# Edits to a minibinder against the terminase small subunit

The target is the terminase small subunit.

Target sequence: MATPAQIAEVRANTQEYVNVAPYTDEYISGLIDSYGITEAEHKIWIAKRNTVANLVDISEGGSSRKNSQLFEAYNKIVASYEDDGTSPSGRRAPRTRAIERA

Starting binder sequence: SNKEKREELKEIIEELMKYISLNVLQVMMKAKSFEDLVEGLIEMLKESIEYLKEQIKESESEAERAQYREIIRIFKRNIKLLEKLQ

Computed backbone of the complex, before any changes:
């Protein structure tokens, strides 16, 4: 149901350049059909963040998950989809608060 | 040496995450051992290389084809590294 252009947009915005079974073009099309492009991308970034969390768990010794720069980068991207939800209410991202505390 | 092998596997997976993280996640979730994970990643990468070769044949963009060739080079190198961990 999703067009090739819509699939390509999701691939570009999630940096998923290659998908083999089960994450084929049909899989991406199914996400787009069920949730729309933006939420399909959000769900894919959540899955990518989970992959990084599993990498930390594989290393023996149970390292802090906050030490992974990649996990933090992906988590910020996930959060941006949640903050960018300002579209329904027209608000900007959270106004200049949480980041400045660090 | 086992510590070194696990560190190298982590580096390989971090690089692969830039291109094909959904399949990496699935292989990691199904794997039951270090050896099983290494084999699963090798099979995934071989299949991914074949996908990219087909995409190169159908691509209308020189820039896309060049990018896919670079990804193929990266995947082939990582197959060699994974084979050393077996």
């Amino acid at each position: 149901m999703a067009t090739p252009a819509q699939i390509a947009e999701v691939r570009a915005n999630t940096q998923e350049y290659v998908n083999v079974a089960p994450y084929t073009d049909e899989y991406i099309s199914g996400l787009i059909d069920s949730y729309g492009i933006t939420e399909a991308e959000h769900k894919i970034w959540i899955a990518k963040r989970n992959t990084v969390a599993n990498l930390v768990d594989i290393s023996e010794g149970g390292s802090s998950r906050k030490n992974s720069q990649l996990f933090e980068a992906y988590n910020k991207i996930v959060a941006s989809y949640e903050d960018d939800g300002t579209s329904p209410s027209g608000r900007r991202a959270p106004r200049t608060r949480a980041i400045e505390r660090a | 040496s086992n510590k070194e092998k696990r560190e190298e596997l982590k580096e390989i997976i971090e690089e692969l995450m830039k291109y094909i993280s959904l399949n990496v996640l699935q292989v990691m979730m199904k794997a039951k051992s270090f050896e099983d994970l290494v084999e699963g990643l090798i099979e995934m990468l071989k299949e991914s290389i074949e996908y990219l070769k087909e995409q190169i044949k159908e691509s209308e963009s020189e820039a896309e084809r060049a990018q896919y060739r670079e990804i193929i080079r990266i995947f082939k190198r990582n197959i060699k590294l994974l084979e050393k961990l077996q």

All structures and binding effects described here are computed predictions, and none has been measured.

## Glycine in place of Ser21

As long as glycine stands in place of Ser21, the binder is predicted to far outbind the starting design. At the start of binder helix 2, serine hydrogen-bonds to target Glu16 through both backbone and side chain. Glycine keeps only the backbone bond, while binder Phe75 gains a contact with target Val18. Removing the side chain may let the binder settle closer to this target loop. The mutant becomes the parent, the design on which further edits are made.

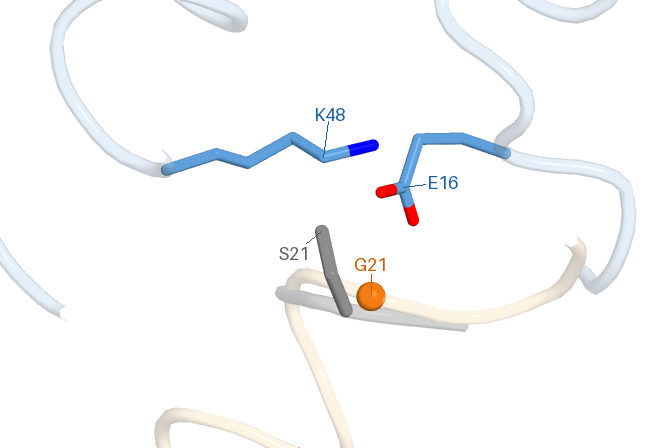
Glycine in place of Ser21 beside target Glu16 and Lys48, with the old side chain gray, the new residue orange and target residues blue. These views use one predicted model apiece and draw its polar contacts as dashes; the text goes by what most predictions agree on, which may be fewer bonds.

## Methionine in place of Gly21

The binder is altered by methionine in place of Gly21. Its predicted grip on the target is thereby greatly loosened. The parent's glycine makes a backbone hydrogen bond to target Glu16, but the mutant has no reliable placement on the target. A long side chain probably cannot fit where the backbones approach so closely. Gly21 stays.

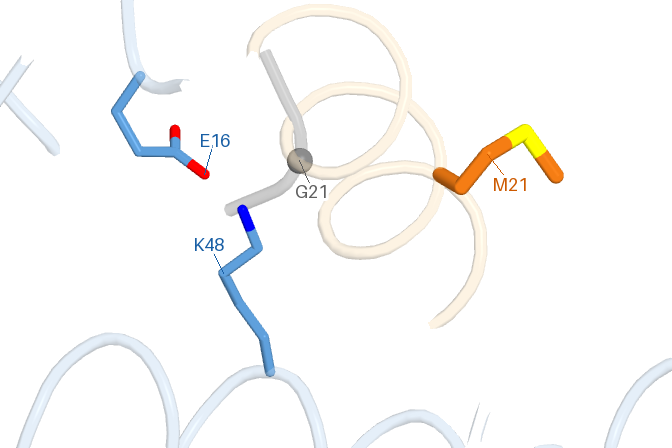
Methionine in place of Gly21, laid onto the parent's pose beside target Glu16 and Lys48.

## Leucine in place of Arg6 and tyrosine in place of Gly21

The mutant with leucine in place of Arg6 and tyrosine in place of Gly21 is predicted to be a far worse binder than the parent. Arg6, in binder helix 1, only grazes target Ile58, whereas Gly21 bonds to target Glu16. No convincing complex emerges for the mutant. Crowding at position 21 would agree with the methionine result, though the two edits cannot be separated. Neither is kept.

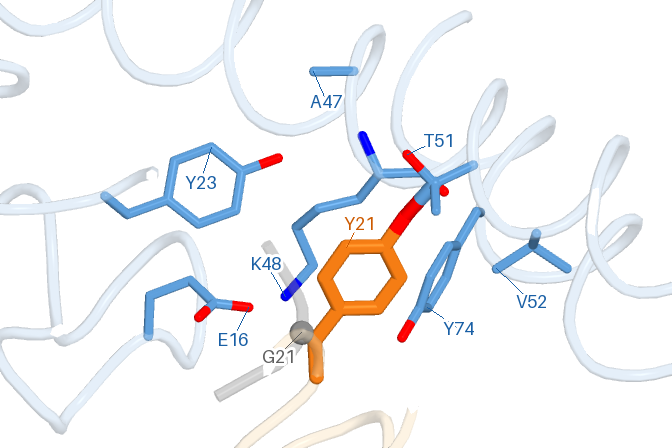
Tyrosine in place of Gly21, with target residues including Glu16, Tyr23, Lys48 and Thr51.

## Glutamine in place of Leu9

When glutamine in place of Leu9 is modeled, the complex is strongly destabilized. Leu9, in binder helix 1, makes only glancing contact with target Ile58, so its contacts do not explain why the mutant lacks a dependable pose. The leucine may support the binder's own fold, a job that a polar amide does poorly. The parent is unchanged.

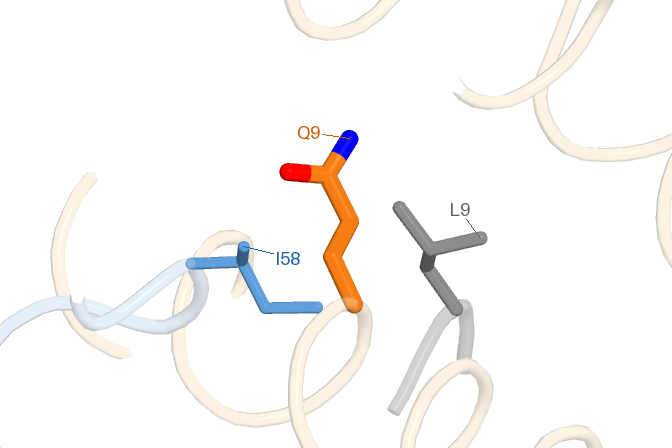
Glutamine in place of Leu9, laid onto the parent's pose near target Ile58.

## Tyrosine in place of Met17

With tyrosine in place of Met17, the target is predicted to be engaged far worse than by the parent. The methionine, in binder helix 1, lies against target Lys48, while tyrosine rests on target Leu70 instead. A flexible chain may follow this helical surface in a way that a rigid ring cannot. Met17 is retained.

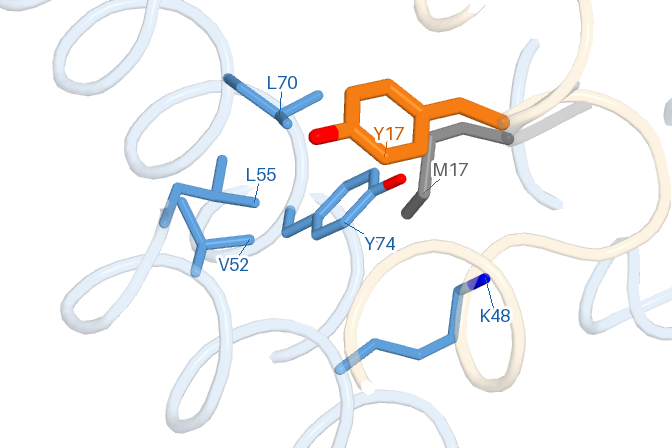
Tyrosine in place of Met17, among target Lys48, Val52, Leu55, Leu70 and Tyr74.

## Isoleucine in place of Phe75

As long as it carries isoleucine in place of Phe75, the binder is expected to fall far short of the parent. Phenylalanine reaches from binder helix 4 to target Val18, but isoleucine holds no lasting target contact. Binder Asn23 also trades its hydrogen bond to the backbone of target Ala21 for packing against target Val20.

Binder Arg6 gains a salt bridge to target Glu60, and binder Tyr51 a hydrogen bond to target Asp25, yet these do not compensate. The shorter, branched side chain seems to leave the target loop poorly seated. Phe75 stays.

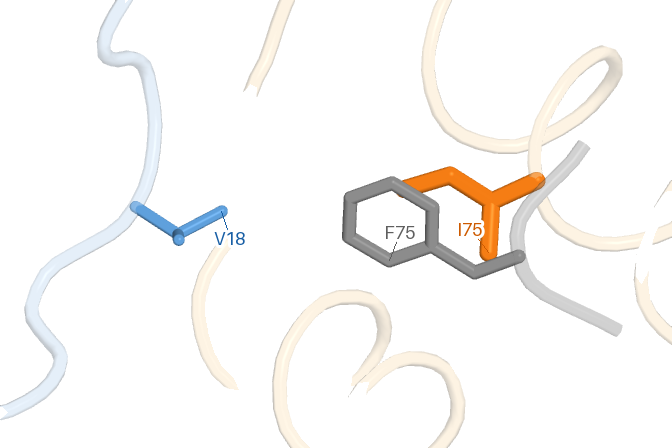
Isoleucine in place of Phe75, shown with target Val18.

## Leucine in place of Phe75

The binder is altered by leucine in place of Phe75, and its computed grip is much weakened. Contact from this position to target Val18 again disappears, and binder Asn23 again exchanges its bond to target Ala21 for contact with target Val20. Binder Leu22 also leaves target Ile44. Since leucine suits helices well, the likelier problem for both aliphatic replacements is the missing reach of the ring. The edit is dropped.

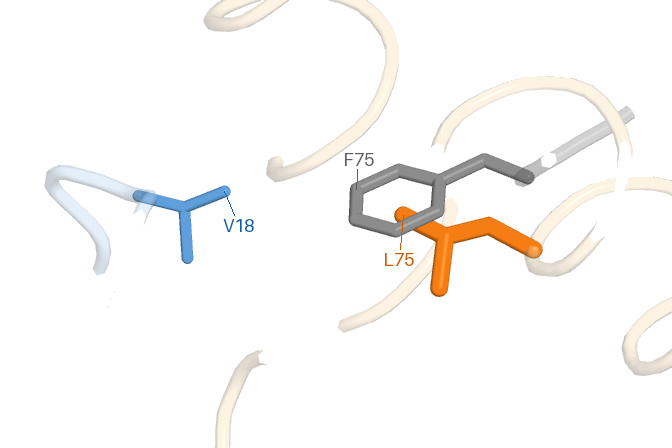
Leucine in place of Phe75, shown with target Val18.

## Isoleucine in place of Ser48

The mutant with isoleucine in place of Ser48 is a far poorer predicted binder than the parent. Serine, in binder helix 3, just brushes target Val18 and Val20. A hydrophobic residue might seem a natural partner for these valines, but the mutant cannot be placed with confidence. The space may be too tight for a branched side chain. Ser48 remains.

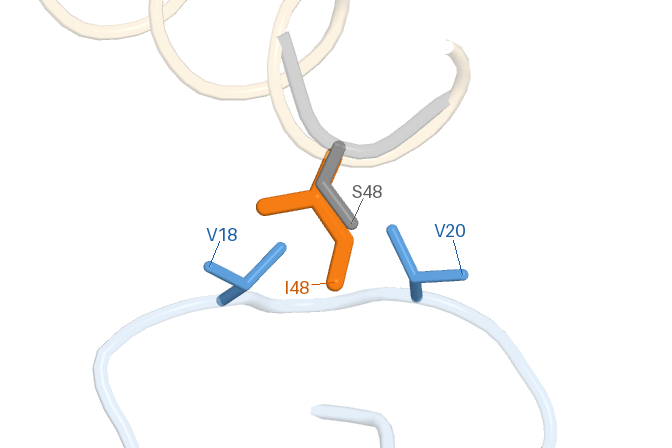
Isoleucine in place of Ser48, laid onto the parent's pose beside target Val18 and Val20.

## Asparagine in place of Ser48

When asparagine in place of Ser48 is modeled, the complex is severely destabilized. Serine's light contact with target Val18 and Val20 gives way to an uncertain pose. A polar replacement fares as a hydrophobic one does, which suggests that size matters more than polarity here. The parent stands.

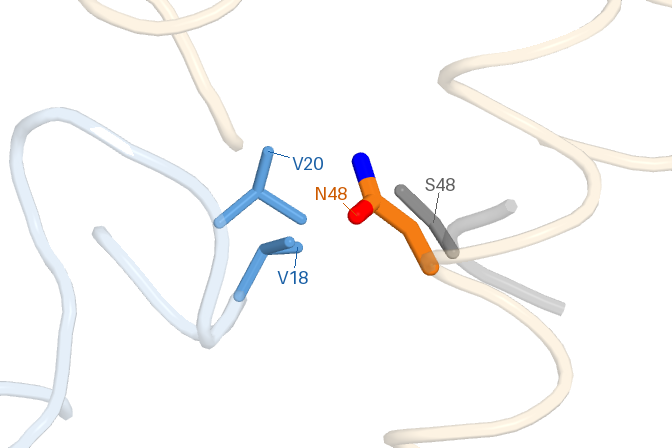
Asparagine in place of Ser48, with target Val18 and Val20.

## Methionine in place of Glu47

With methionine in place of Glu47, the target is engaged better in the prediction than it is by the parent. Both side chains lie against target Val20 from binder helix 3, and binder Met17 now also touches target Val52. A nonpolar chain is plausibly a better neighbor for valine than a carboxylate, which is costly to shield from water. This mutant, carrying Gly21 and Met47, becomes the parent.

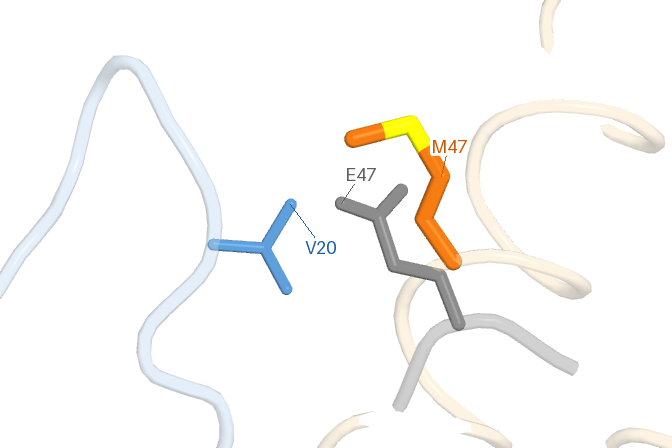
Methionine in place of Glu47, beside target Val20.

## Alanine in place of Asn23

As long as alanine is in place of Asn23, the binder is predicted to underperform the parent by a wide margin. Asparagine, in binder helix 2, hydrogen-bonds to the backbone of target Val20 and Ala21 and rests against target Tyr23. Alanine merely touches target Val20. Binder Met17, Leu22 and Gln26 also lose contact with target Val52, Ile44 and Tyr23, respectively. The amide probably holds the target loop in register, which a methyl group cannot do. Asn23 is kept.

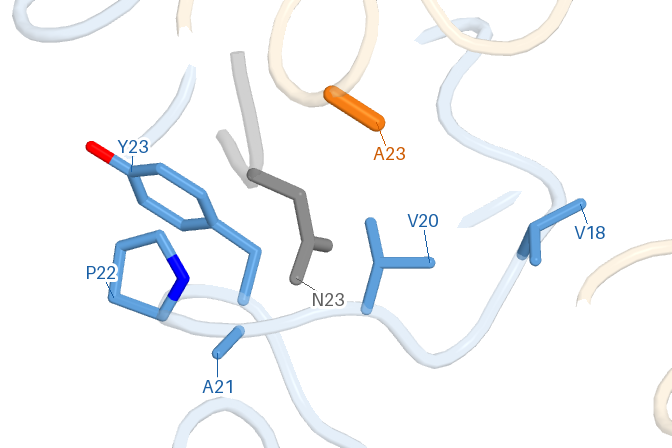
Alanine in place of Asn23, along target Val18, Val20, Ala21, Pro22 and Tyr23.

## Serine in place of Glu14

The binder is altered by serine in place of Glu14. Its modeled grip is thereby loosened. Glutamate extends from binder helix 1 to lie against target Leu70, whereas serine only skims target Leu55, Asn67 and Leu70. The loss probably reflects reach, since the carbon stem of glutamate offers packing that serine lacks. The edit is not carried forward.

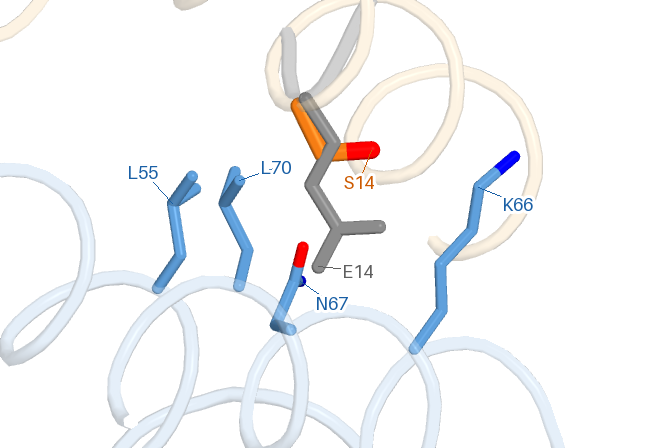
Serine in place of Glu14, with target Leu55, Lys66, Asn67 and Leu70.

## Tyrosine in place of Ser48

The mutant with tyrosine in place of Ser48 is computed to be a much worse binder than the parent. In this parent, serine sits directly against target Val18, and with tyrosine there is no trustworthy bound arrangement. Isoleucine, asparagine and tyrosine differ in chemistry but are all larger than serine, strengthening the inference that room is limited. Ser48 stays.

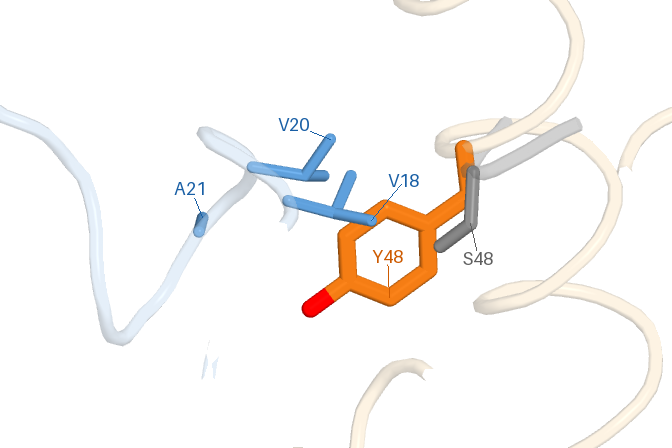
Tyrosine in place of Ser48, with target Val18, Val20 and Ala21.

## Aspartate in place of Glu14 and tyrosine in place of Phe75

When aspartate in place of Glu14 and tyrosine in place of Phe75 are modeled together, the complex is greatly destabilized. In the parent, these positions contact target Leu70 and Val18, respectively, while the mutant's pose is unresolved. Aspartate shortens the reach toward the leucine, and tyrosine may put a hydroxyl into nonpolar surroundings. Either or both could be responsible, and neither is kept.

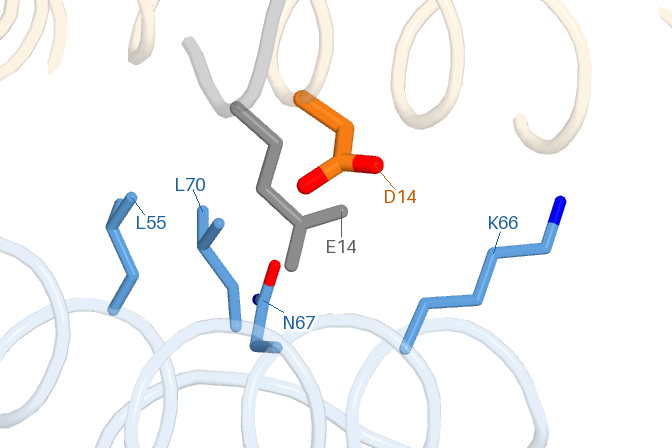
Aspartate in place of Glu14, with target Leu55, Lys66, Asn67 and Leu70.

## Methionine in place of Leu22

With methionine in place of Leu22, the binder is predicted to engage the target better than the parent does. In binder helix 2, leucine lies against target Glu16, Tyr23 and Ile44. Methionine keeps the backbone hydrogen bond to target Glu16, but its side chain spans Pro22 and Tyr23 of the target loop and Ala47, Lys48 and Thr51 of a target helix. An unbranched chain may fit better between the two.

The pose also shifts. Binder Leu25 gains contact with target Val52, and binder Met29 with target Leu55. In binder helix 1, Lys10, Ile13 and Glu14 part from target Ser59, Leu55 and Leu70, respectively, and Lys10 ends up near the like charge of target Lys66. The mutant becomes the parent, with Gly21, Met22 and Met47.

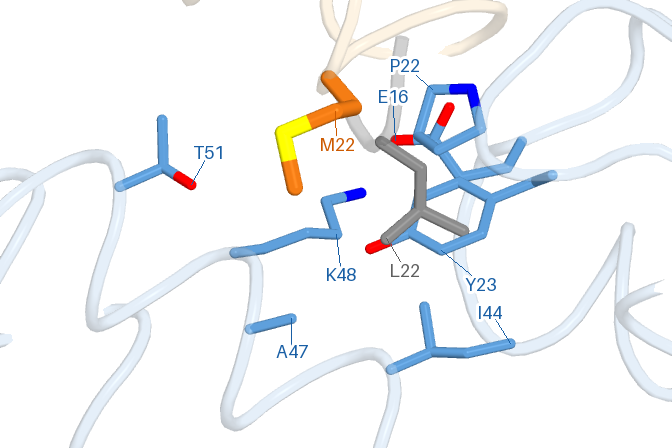
Methionine in place of Leu22, among target Glu16, Pro22, Tyr23, Ile44, Ala47, Lys48 and Thr51.

## Tyrosine in place of Ile20

As long as tyrosine is in place of Ile20, the binder is expected to trail far behind the parent. Isoleucine, in the loop between binder helices 1 and 2, rests on target Val18. Tyrosine touches both target Val18 and Val20, but binder Gln55 loses its own contact with target Val18. The ring may disturb the close fit around that valine more than its added contact helps. Ile20 remains.

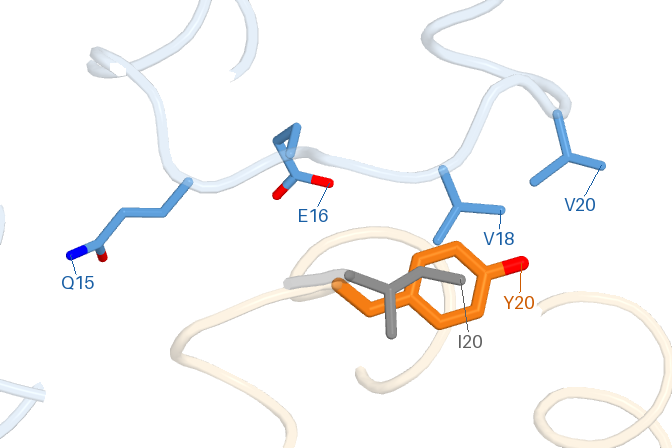
Tyrosine in place of Ile20, with target Gln15, Glu16, Val18 and Val20.

## Glutamate in place of Lys10 and methionine in place of Gln67

The binder is altered by glutamate in place of Lys10 and methionine in place of Gln67. Its predicted grip is thereby tightened. Where binder Lys10 sets a positive charge near target Lys66, glutamate lies against that lysine and forms a salt bridge. In binder helix 4, methionine keeps glutamine's contact with target Tyr17 and offers the ring a less polar partner. Both changes are chemically plausible gains, but neither is tested alone. Both are carried forward.

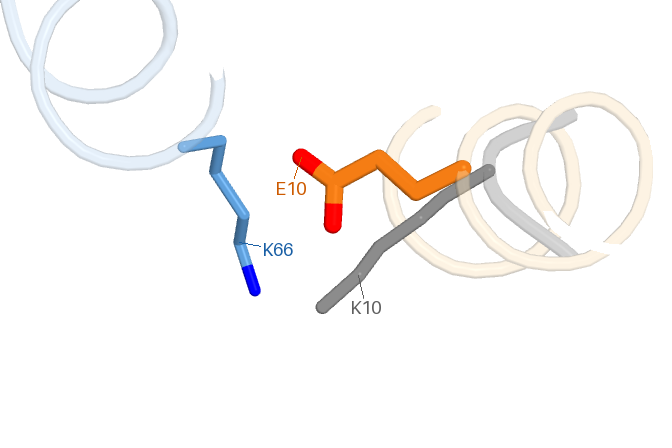
Glutamate in place of Lys10, beside target Lys66.

## Tyrosine in place of Leu25

The mutant with tyrosine in place of Leu25 is predicted to bind far worse than the parent. Leucine, in binder helix 2, fits against Thr51 and Val52 on a target helix, and the mutant finds no credible docking position. The ring is probably too bulky for the space between the helices. Leu25 stays.

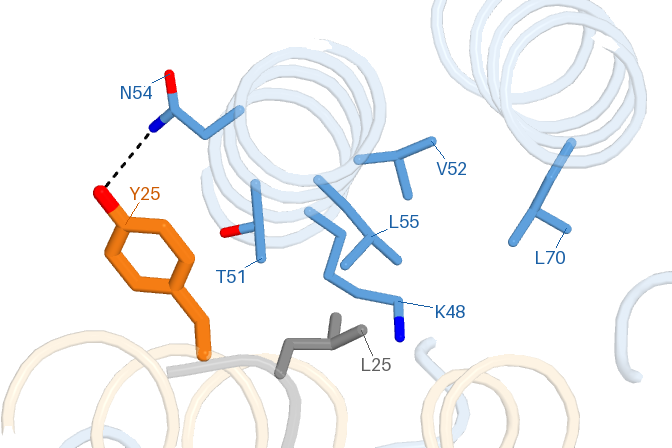
Tyrosine in place of Leu25, with target residues including Thr51, Val52 and Leu55.

## The resulting design

The best design overall carries glutamate in place of Lys10, glycine in place of Ser21, and methionine in place of each of Leu22, Glu47 and Gln67. It is predicted to bind far better than the start, and its interface is modeled with confidence.

Final binder sequence: SNKEKREELEEIIEELMKYIGMNVLQVMMKAKSFEDLVEGLIEMLKMSIEYLKEQIKESESEAERAMYREIIRIFKRNIKLLEKLQ

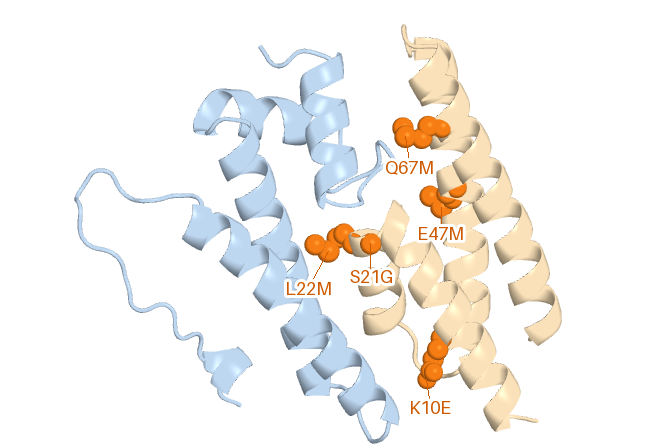
The whole final complex, with the target pale blue, the binder pale orange and the side chains that differ from the start as orange spheres.

## What this target wants from a binder

The predictions favor a close fit around the target loop from Glu16 to Tyr23. Binder Tyr19, Gly21 and Met22 hydrogen-bond to it through their backbones, and Asn23 bonds to the backbone of target Ala21. Position 21 does best with no side chain, and position 23 with its amide. Target Val18 is enclosed by binder Ile20, Ser48, Tyr51, Leu52, Gln55 and Phe75, with a small residue preferred at 48 and phenylalanine at 75. Binder Tyr19, Met67 and Ile71 cover target Tyr17. Methionine is favored over glutamate at binder position 47, although it is not among the final pose's main contacts.

Against the target helices, the predictions favor nonaromatic hydrophobic side chains: binder Met17, Leu25 and the loop-to-helix bridge of Met22, accompanied by Met28 and Met29 on target Leu55. An acidic residue at binder position 10 complements target Lys66, though its benefit is seen only together with Met67.

The predictions disfavor added bulk at binder positions 21 and 48, tyrosine at 17, 20 or 25, leucine or isoleucine at 75, and alanine at 23. They also disfavor shortening Glu14 to serine while it rests on target Leu70, and putting polar glutamine in place of Leu9, even though that leucine hardly meets the target.